# Side-chain changes in an antibody Fv against a flavodoxin-like domain

The starting design is an antibody Fv that sits against a largely helical surface of a flavodoxin-like domain.

Target sequence: MKILMIGFSKTGNTYMLMDYLKQFNNSIVERRFNITEHIDIDIKEYDLIIVGSNTWGDGKIPKNCKDFIINNATRYNKKWIVFGTGNSIFAHFCRAVDSIKKILNDTDNTVLETFKYEQRFILNDLDNEQERKLDSIIKIISN

Starting design: VH: QVQLVQSGAEVKKPGASVKVSCKAFGYTFTDDFIHWVRQAPGQGLEWVGWIYPGNGNTNYAQKFQGRVTMTRDTSISTAYMELSRLRSDDTAVYYCARQQQVFRPLDIWGQGTMVTVSS VL: DIQMTQSPSSVSASVGDRVTIACRASESIHKLLNWYQQRPGKAPQLLIYAASKLHSGVPSRFSGSGSGTDFTLTINSLQPEDFATYYCQQGYGKSATFGGGTKLEIK

The predicted pose of the binder on its target:
Amino acid sequence: MKILMIGFSKTGNTYMLMDYLKQFNNSIVERRFNITEHIDIDIKEYDLIIVGSNTWGDGKIPKNCKDFIINNATRYNKKWIVFGTGNSIFAHFCRAVDSIKKILNDTDNTVLETFKYEQRFILNDLDNEQERKLDSIIKIISN
Amino acid sequence: QVQLVQSGAEVKKPGASVKVSCKAFGYTFTDDFIHWVRQAPGQGLEWVGWIYPGNGNTNYAQKFQGRVTMTRDTSISTAYMELSRLRSDDTAVYYCARQQQVFRPLDIWGQGTMVTVSS
Amino acid sequence: DIQMTQSPSSVSASVGDRVTIACRASESIHKLLNWYQQRPGKAPQLLIYAASKLHSGVPSRFSGSGSGTDFTLTINSLQPEDFATYYCQQGYGKSATFGGGTKLEIK
Repeated sequence: MKILMIGFSKTGNTYMLMDYLKQFNNSIVERRFNITEHIDIDIKEYDLIIVGSNTWGDGKIPKNCKDFIINNATRYNKKWIVFGTGNSIFAHFCRAVDSIKKILNDTDNTVLETFKYEQRFILNDLDNEQERKLDSIIKIISN
Repeated sequence: QVQLVQSGAEVKKPGASVKVSCKAFGYTFTDDFIHWVRQAPGQGLEWVGWIYPGNGNTNYAQKFQGRVTMTRDTSISTAYMELSRLRSDDTAVYYCARQQQVFRPLDIWGQGTMVTVSS
Repeated sequence: DIQMTQSPSSVSASVGDRVTIACRASESIHKLLNWYQQRPGKAPQLLIYAASKLHSGVPSRFSGSGSGTDFTLTINSLQPEDFATYYCQQGYGKSATFGGGTKLEIK
């Protein structure tokens, strides 16, 4: 199984989970982008896409992340894991994750799992549902 | 009554292989990780690897990569660890242990299986 | 793999004493450190998880603390049944590496 893990982050918070997950499969191809970078990545060669994004503006997906999702999801049928960061103080906590899932579900692509976490990835602050979801992701990606 | 019951002691010659079994009781076998941990006489605990019985995915310690194979039979709720090309320093008690979820501890341990490798 | 260093390797103490055992990780494991007790001839048993949380049935004289790389197990008012070997184990990485163990012996 060929895995692409791609993160879009303003502050680097998205990358903390990526650092953690990569230890479970050294063959994961990893890409990291600031939310302002233009990107042109084709997912044809991959079986599983792990996409991470922070929430931008009023709960929106960063434009480059959204363009990546739409450009690839309209061309291919893949399995996806979607994760993201937010601040639970705000009404739009991790809404980018929900929006990406909706885009993918409106295509023939499959979302296997989602994961939302507070601004910085801190394992000690996870609730039971977050632990269960992260456990699911690790079980899927490990090799 | 959650428990792990292991196969009996084994005596092997150098170069042979050994296959240790670990049967699970009292929980859904396919939900939880099974770890293998060994302990040489008078020594500490050494992690060998884990298997996730739900899909058969494994992770092995680098030291055992290429010599260890972990498998399971979900129809009888049993995990297996096979170690090949045995040498005298593989003499140890081999334990299986359950991890319910990532980040959770090894909460249930088997009784251990002594594997002796001698000429 | 994350290396776990445990000290001391052995300690001699009397019933009623307070004992502290240290465990150090080669990189941050947050609070994902577990402690196990192993009596002679027996399998290890879970004692403390997530650095400080007591497993069900473990007496309150046991406590754990720490985060990041430095952790301690403390036993207040030792009892005869506490003379055993203690192991720390990191639960952060894909491996489940153990410390070298601390043998607690009666003085």

Positions count from 1 along each sequence, not by Kabat or IMGT, and residues called heavy or light belong to the antibody.

CDR-H1 and CDR-H2 gather around target K139 and S142, near the C-terminus. CDR-H3 takes the middle, with heavy V102 against target D135 and I138, heavy F103 on a hydrophobic patch, and heavy R104 in a salt bridge with target E131. On the light chain, CDR-L1 meets the target loop at L123 and N124, while CDR-L3 lies along the helix carrying target Y20, Q23 and F24.

All structures here are predictions, and designs are ranked by a computational score, not by experiment. In the close-ups, the old side chain is gray, the new one orange and the target's residues blue.

## Heavy Y52N

Heavy Y52 in CDR-H2 packs against target K139. Changing it to asparagine ranked far worse than the start, and the variant had no confident pose. A tyrosine ring offers a broad face to the hydrocarbon stem of a lysine, which a small amide probably cannot replace.

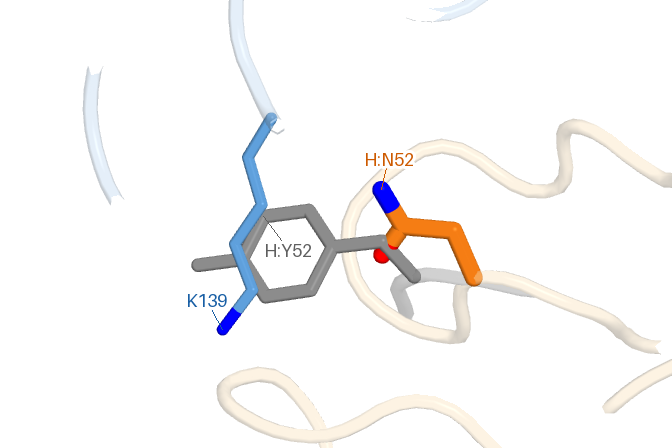
Heavy Y52N beside target K139. Throughout, dashed lines are the polar contacts of just the one model drawn; some don't hold up in repeat predictions, and the text doesn't count them.

## Light G93K

Light G93 in CDR-L3 only grazes target Q23. With lysine there, the design ranked far worse. No reliable pose emerged, and so slight a contact does not explain the drop. The loop may need glycine's small size or backbone freedom.

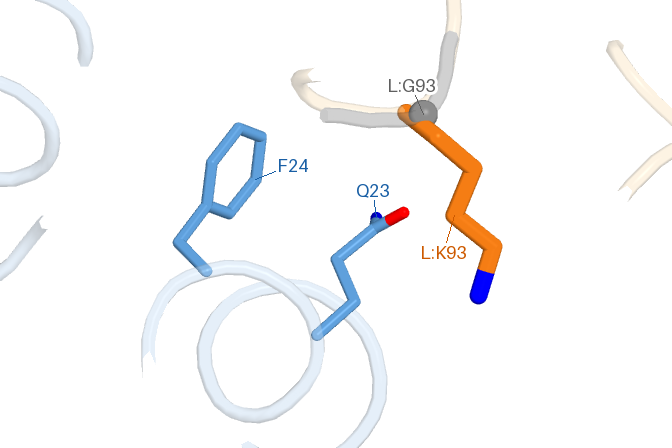
Light G93K laid onto the earlier design's pose, with target Q23 and F24.

## Heavy F103I

Heavy F103 in CDR-H3 rests on the patch formed by target Y20, L123 and L134. Isoleucine in its place ranked far worse, and the Fv could not be placed with confidence. Both residues are hydrophobic, so the likely difference is shape: a short, branched side chain may not span the patch as a ring does.

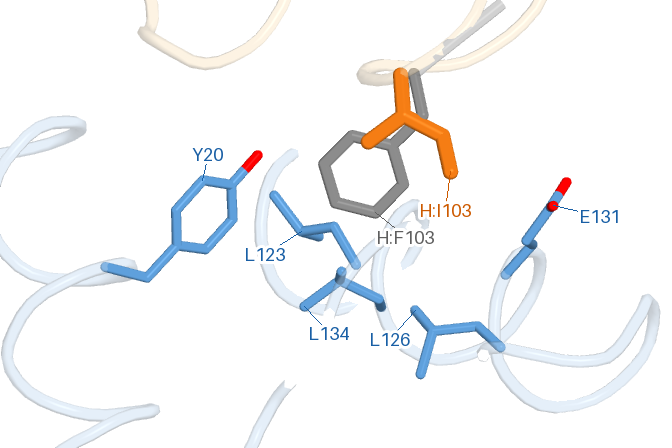
Heavy F103I among target Y20, L123, L126, E131 and L134.

## Heavy Y52H

Here the tyrosine lying against target K139 became histidine. This ranked far worse than the start, again without a dependable pose. Taken with the asparagine result, it suggests that heavy 52 needs a large packing surface, and that a smaller, more polar ring is not enough.

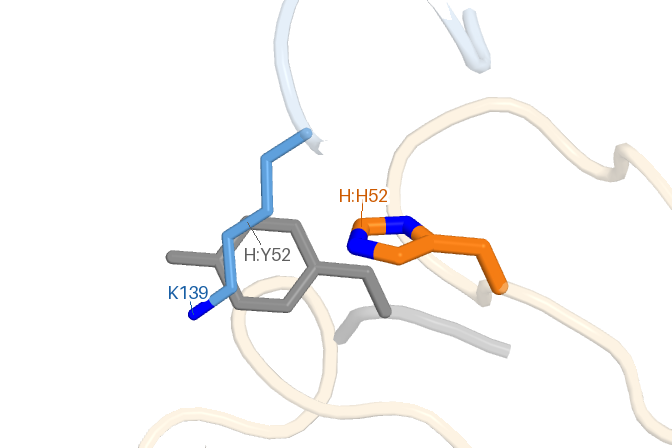
Heavy Y52H beside target K139.

## Heavy Q101S with light G93K

Heavy Q101 in CDR-H3, which packs on target D135, became serine, while light G93 near target Q23 became lysine. The pair ranked far worse and gave no confident pose. Light G93K did the same alone, so we learn little about the serine.

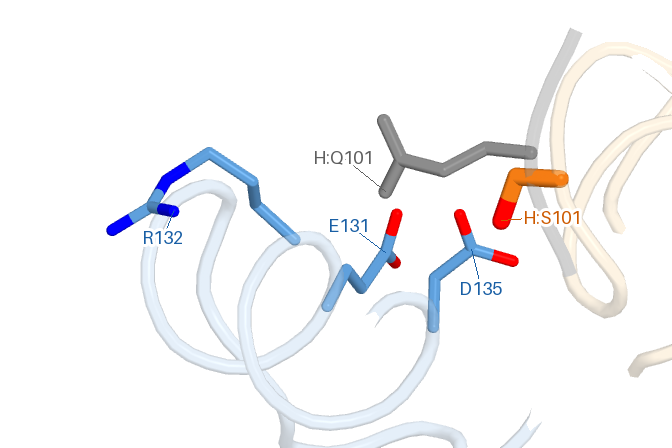
Heavy Q101S with target E131, R132 and D135.

## Heavy F33V with light K31F

Heavy F33 in CDR-H1 leans on target K139, and light K31 in CDR-L1 hydrogen-bonds through its backbone to target N124. Changing them to valine and phenylalanine, respectively, ranked far worse. The pose was too uncertain to read. Losing a ring beside target K139 is a plausible cause, but neither edit was tried alone.

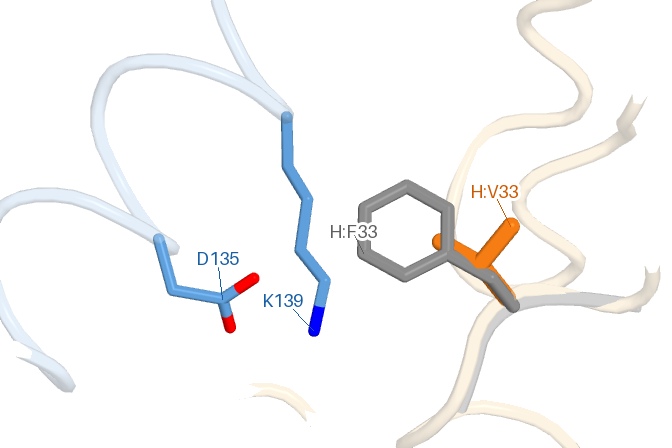
Heavy F33V laid onto the earlier design's pose, with target D135 and K139.

## Heavy N59T

Heavy N59 in CDR-H2 brushes target F24, S142 and N143. Threonine ranked about the same, so the start remained the best. The new residue just reaches target N143. This position probably contributes too little for an exchange of small polar residues to matter.

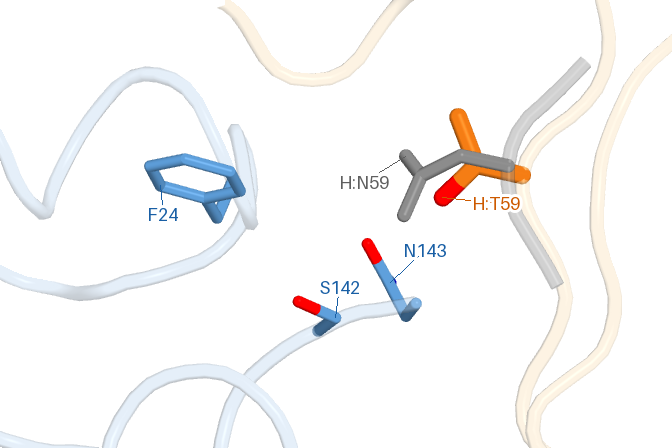
Heavy N59T near target F24, S142 and N143.

## Light Y92V with light K94I

In CDR-L3, light Y92 packs on target Y20 and L123, and light K94 on target Q23 and F24. Their backbones hydrogen-bond to target Y20 and Q23, respectively. Valine at 92 with isoleucine at 94 ranked far worse, leaving no trustworthy pose. Two side chains that branch close to the backbone may distort the loop, though their effects cannot be separated.

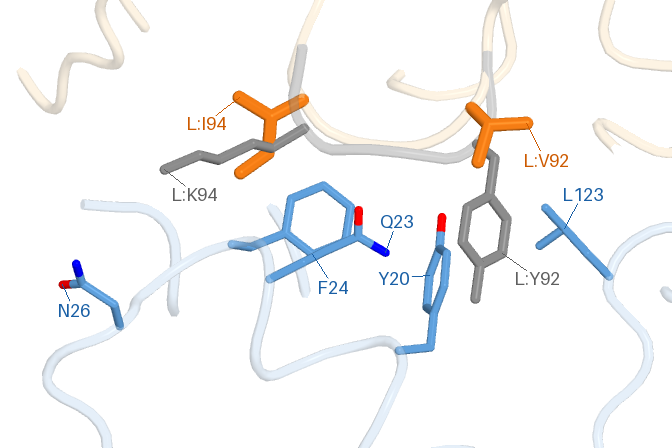
Light Y92V and K94I with target Y20, Q23, F24, N26 and L123.

## Heavy F103L with heavy R104S

Heavy F103 covers target Y20, L123 and L134, and its neighbor heavy R104 pairs with target E131. Replacing them with leucine and serine ranked far worse, with no confident placement. The variant gives up both the ring and the positive charge, and either loss could be responsible.

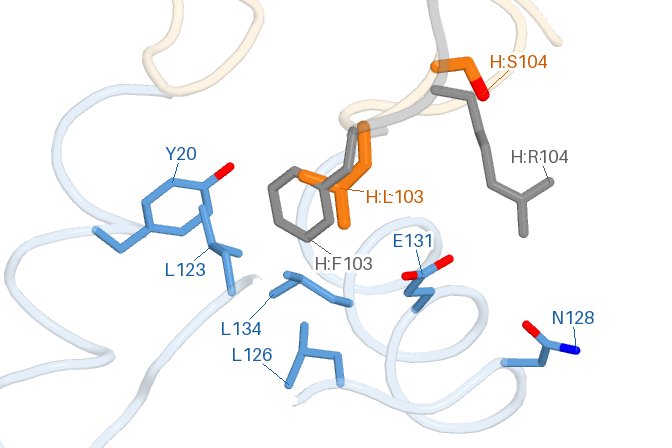
Heavy F103L and R104S with target Y20, L123, L126, N128, E131 and L134.

## Light K94P

Light K94 lies against target Q23 and F24, with a hydrogen bond from its backbone to that glutamine. Proline here ranked better and became the running best. It packs on the same residues, but the hydrogen bond is gone. Proline restricts the backbone, so it may hold CDR-L3 in a shape that suits the target helix well enough to outweigh the lost bond.

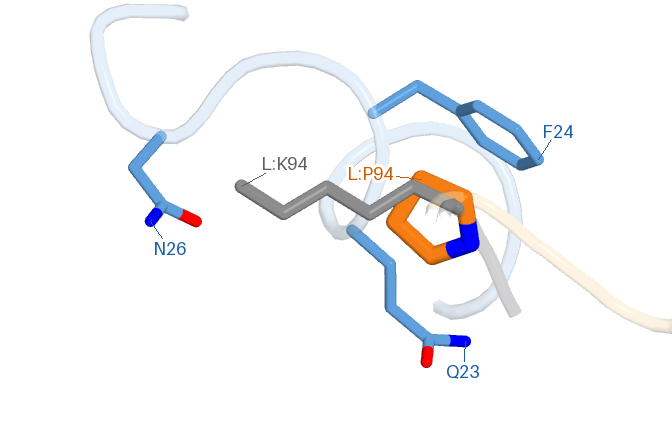
Light K94P with target Q23, F24 and N26.

## Heavy F33Y

Heavy F33 packs on target K139, and tyrosine adds only a hydroxyl to its ring. The variant ranked far better and took the lead. Heavy Y33 keeps the lysine contact and also packs against and hydrogen-bonds to target D135, one helical turn away. Elsewhere, heavy F103 picks up packing on target E131. The likely advantage is that one side chain now suits both residues, with a ring for the lysine and a hydrogen-bond donor for the aspartate.

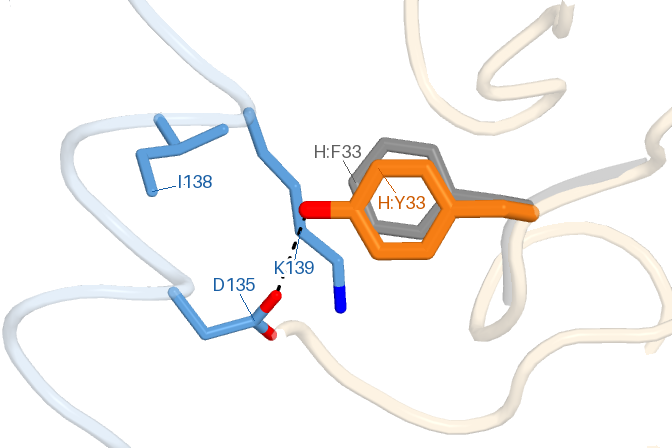
Heavy F33Y with target D135, I138 and K139.

## Heavy Q101R with light Y92R

Heavy Q101 touches target D135, while light Y92 packs on target Y20 and L123. Changing both to arginine ranked better, giving a new best.

Heavy R101 stretches along target E131, R132 and D135, forms a salt bridge with target E131, and hydrogen-bonds to the side chain and backbone of target N128. Light R92 keeps the backbone bond to target Y20 and the packing on target L123, but trades packing on target Y20 for a hydrogen bond to target Q23. Heavy F103 loses its contact with target E131, and heavy R104 regains the salt bridge it made there at the start. A long, positive side chain plausibly suits this acidic stretch of helix, but neither edit was tested alone.

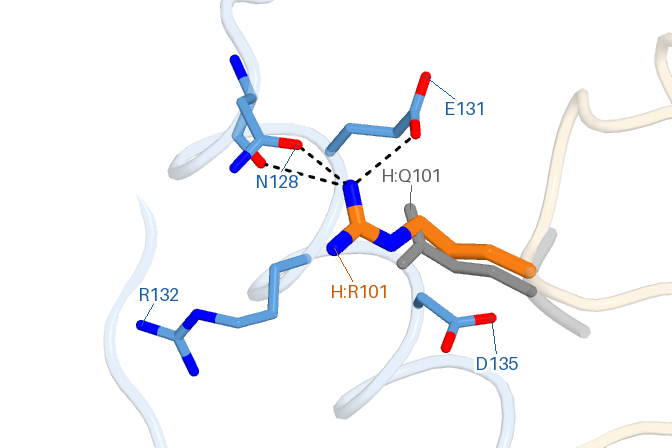
Heavy Q101R with target N128, E131, R132 and D135.

## Light P94Y

Light P94 sits against target Q23 and F24. Tyrosine in its place ranked worse than the running best. It keeps that packing and restores the backbone bond to target Q23, and heavy N59 gains a hydrogen bond to target S142. The contacts therefore do not explain the drop, which fits the idea that proline helps through loop shape.

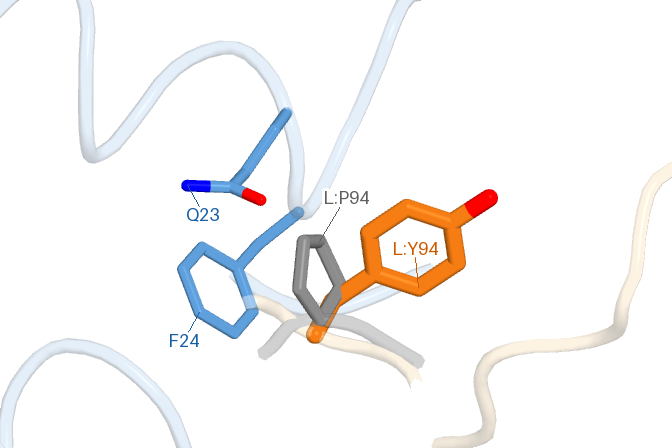
Light P94Y with target Q23 and F24.

## Light R92L

Light R92 hydrogen-bonds to target Q23, packs on target L123 and bonds through its backbone to target Y20. Leucine ranked about the same, so arginine stayed. Light L92 loses the bond to target Q23, keeps the other contacts and adds packing on target Y20. The exchange seems roughly even, which suggests that a positive charge is dispensable here.

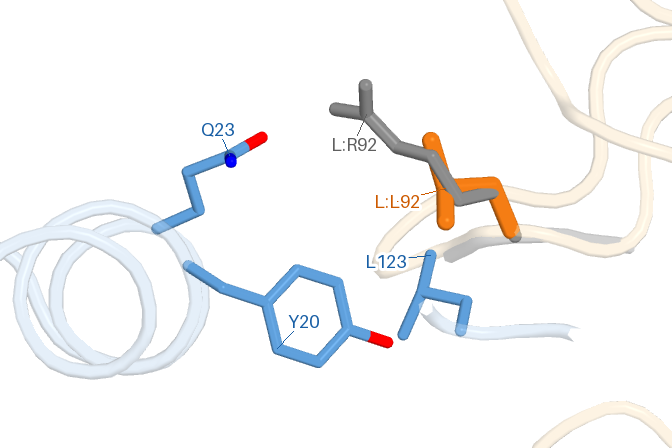
Light R92L with target Y20, Q23 and L123.

## The final design

The best design overall carries heavy F33Y and Q101R with light Y92R and K94P. It ranked far better than the start, and its interface is predicted with confidence.

Final design: VH: QVQLVQSGAEVKKPGASVKVSCKAFGYTFTDDYIHWVRQAPGQGLEWVGWIYPGNGNTNYAQKFQGRVTMTRDTSISTAYMELSRLRSDDTAVYYCARQQRVFRPLDIWGQGTMVTVSS VL: DIQMTQSPSSVSASVGDRVTIACRASESIHKLLNWYQQRPGKAPQLLIYAASKLHSGVPSRFSGSGSGTDFTLTINSLQPEDFATYYCQQGRGPSATFGGGTKLEIK

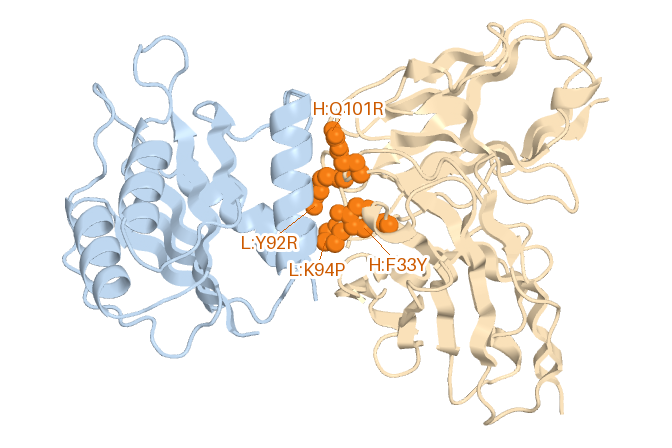
The whole final complex, with the target pale blue, the binder pale orange and the side chains that differ from the start as orange spheres.

## What this target wants from a binder

The predictions favor large rings around target K139: tyrosine at heavy 52, and tyrosine at heavy 33, where it also reaches target D135. They favor phenylalanine at heavy 103 over the patch of target Y20, L123 and L134. The best design also meets target E131 with arginines at heavy 101 and 104, although those positions were only changed in paired edits.

Against the target helix bearing Y20, Q23 and F24, loop shape appears to count for more than extra hydrogen bonds. Glycine is preferred at light 93 and proline at light 94, while light 92 accepts arginine or leucine. At the rim, heavy 59 tolerates asparagine or threonine.

The rankings argue against smaller polar residues at heavy 52, isoleucine at heavy 103 and lysine at light 93. Paired edits also counsel caution about removing the ring at heavy 33 or putting beta-branched residues on both sides of light G93.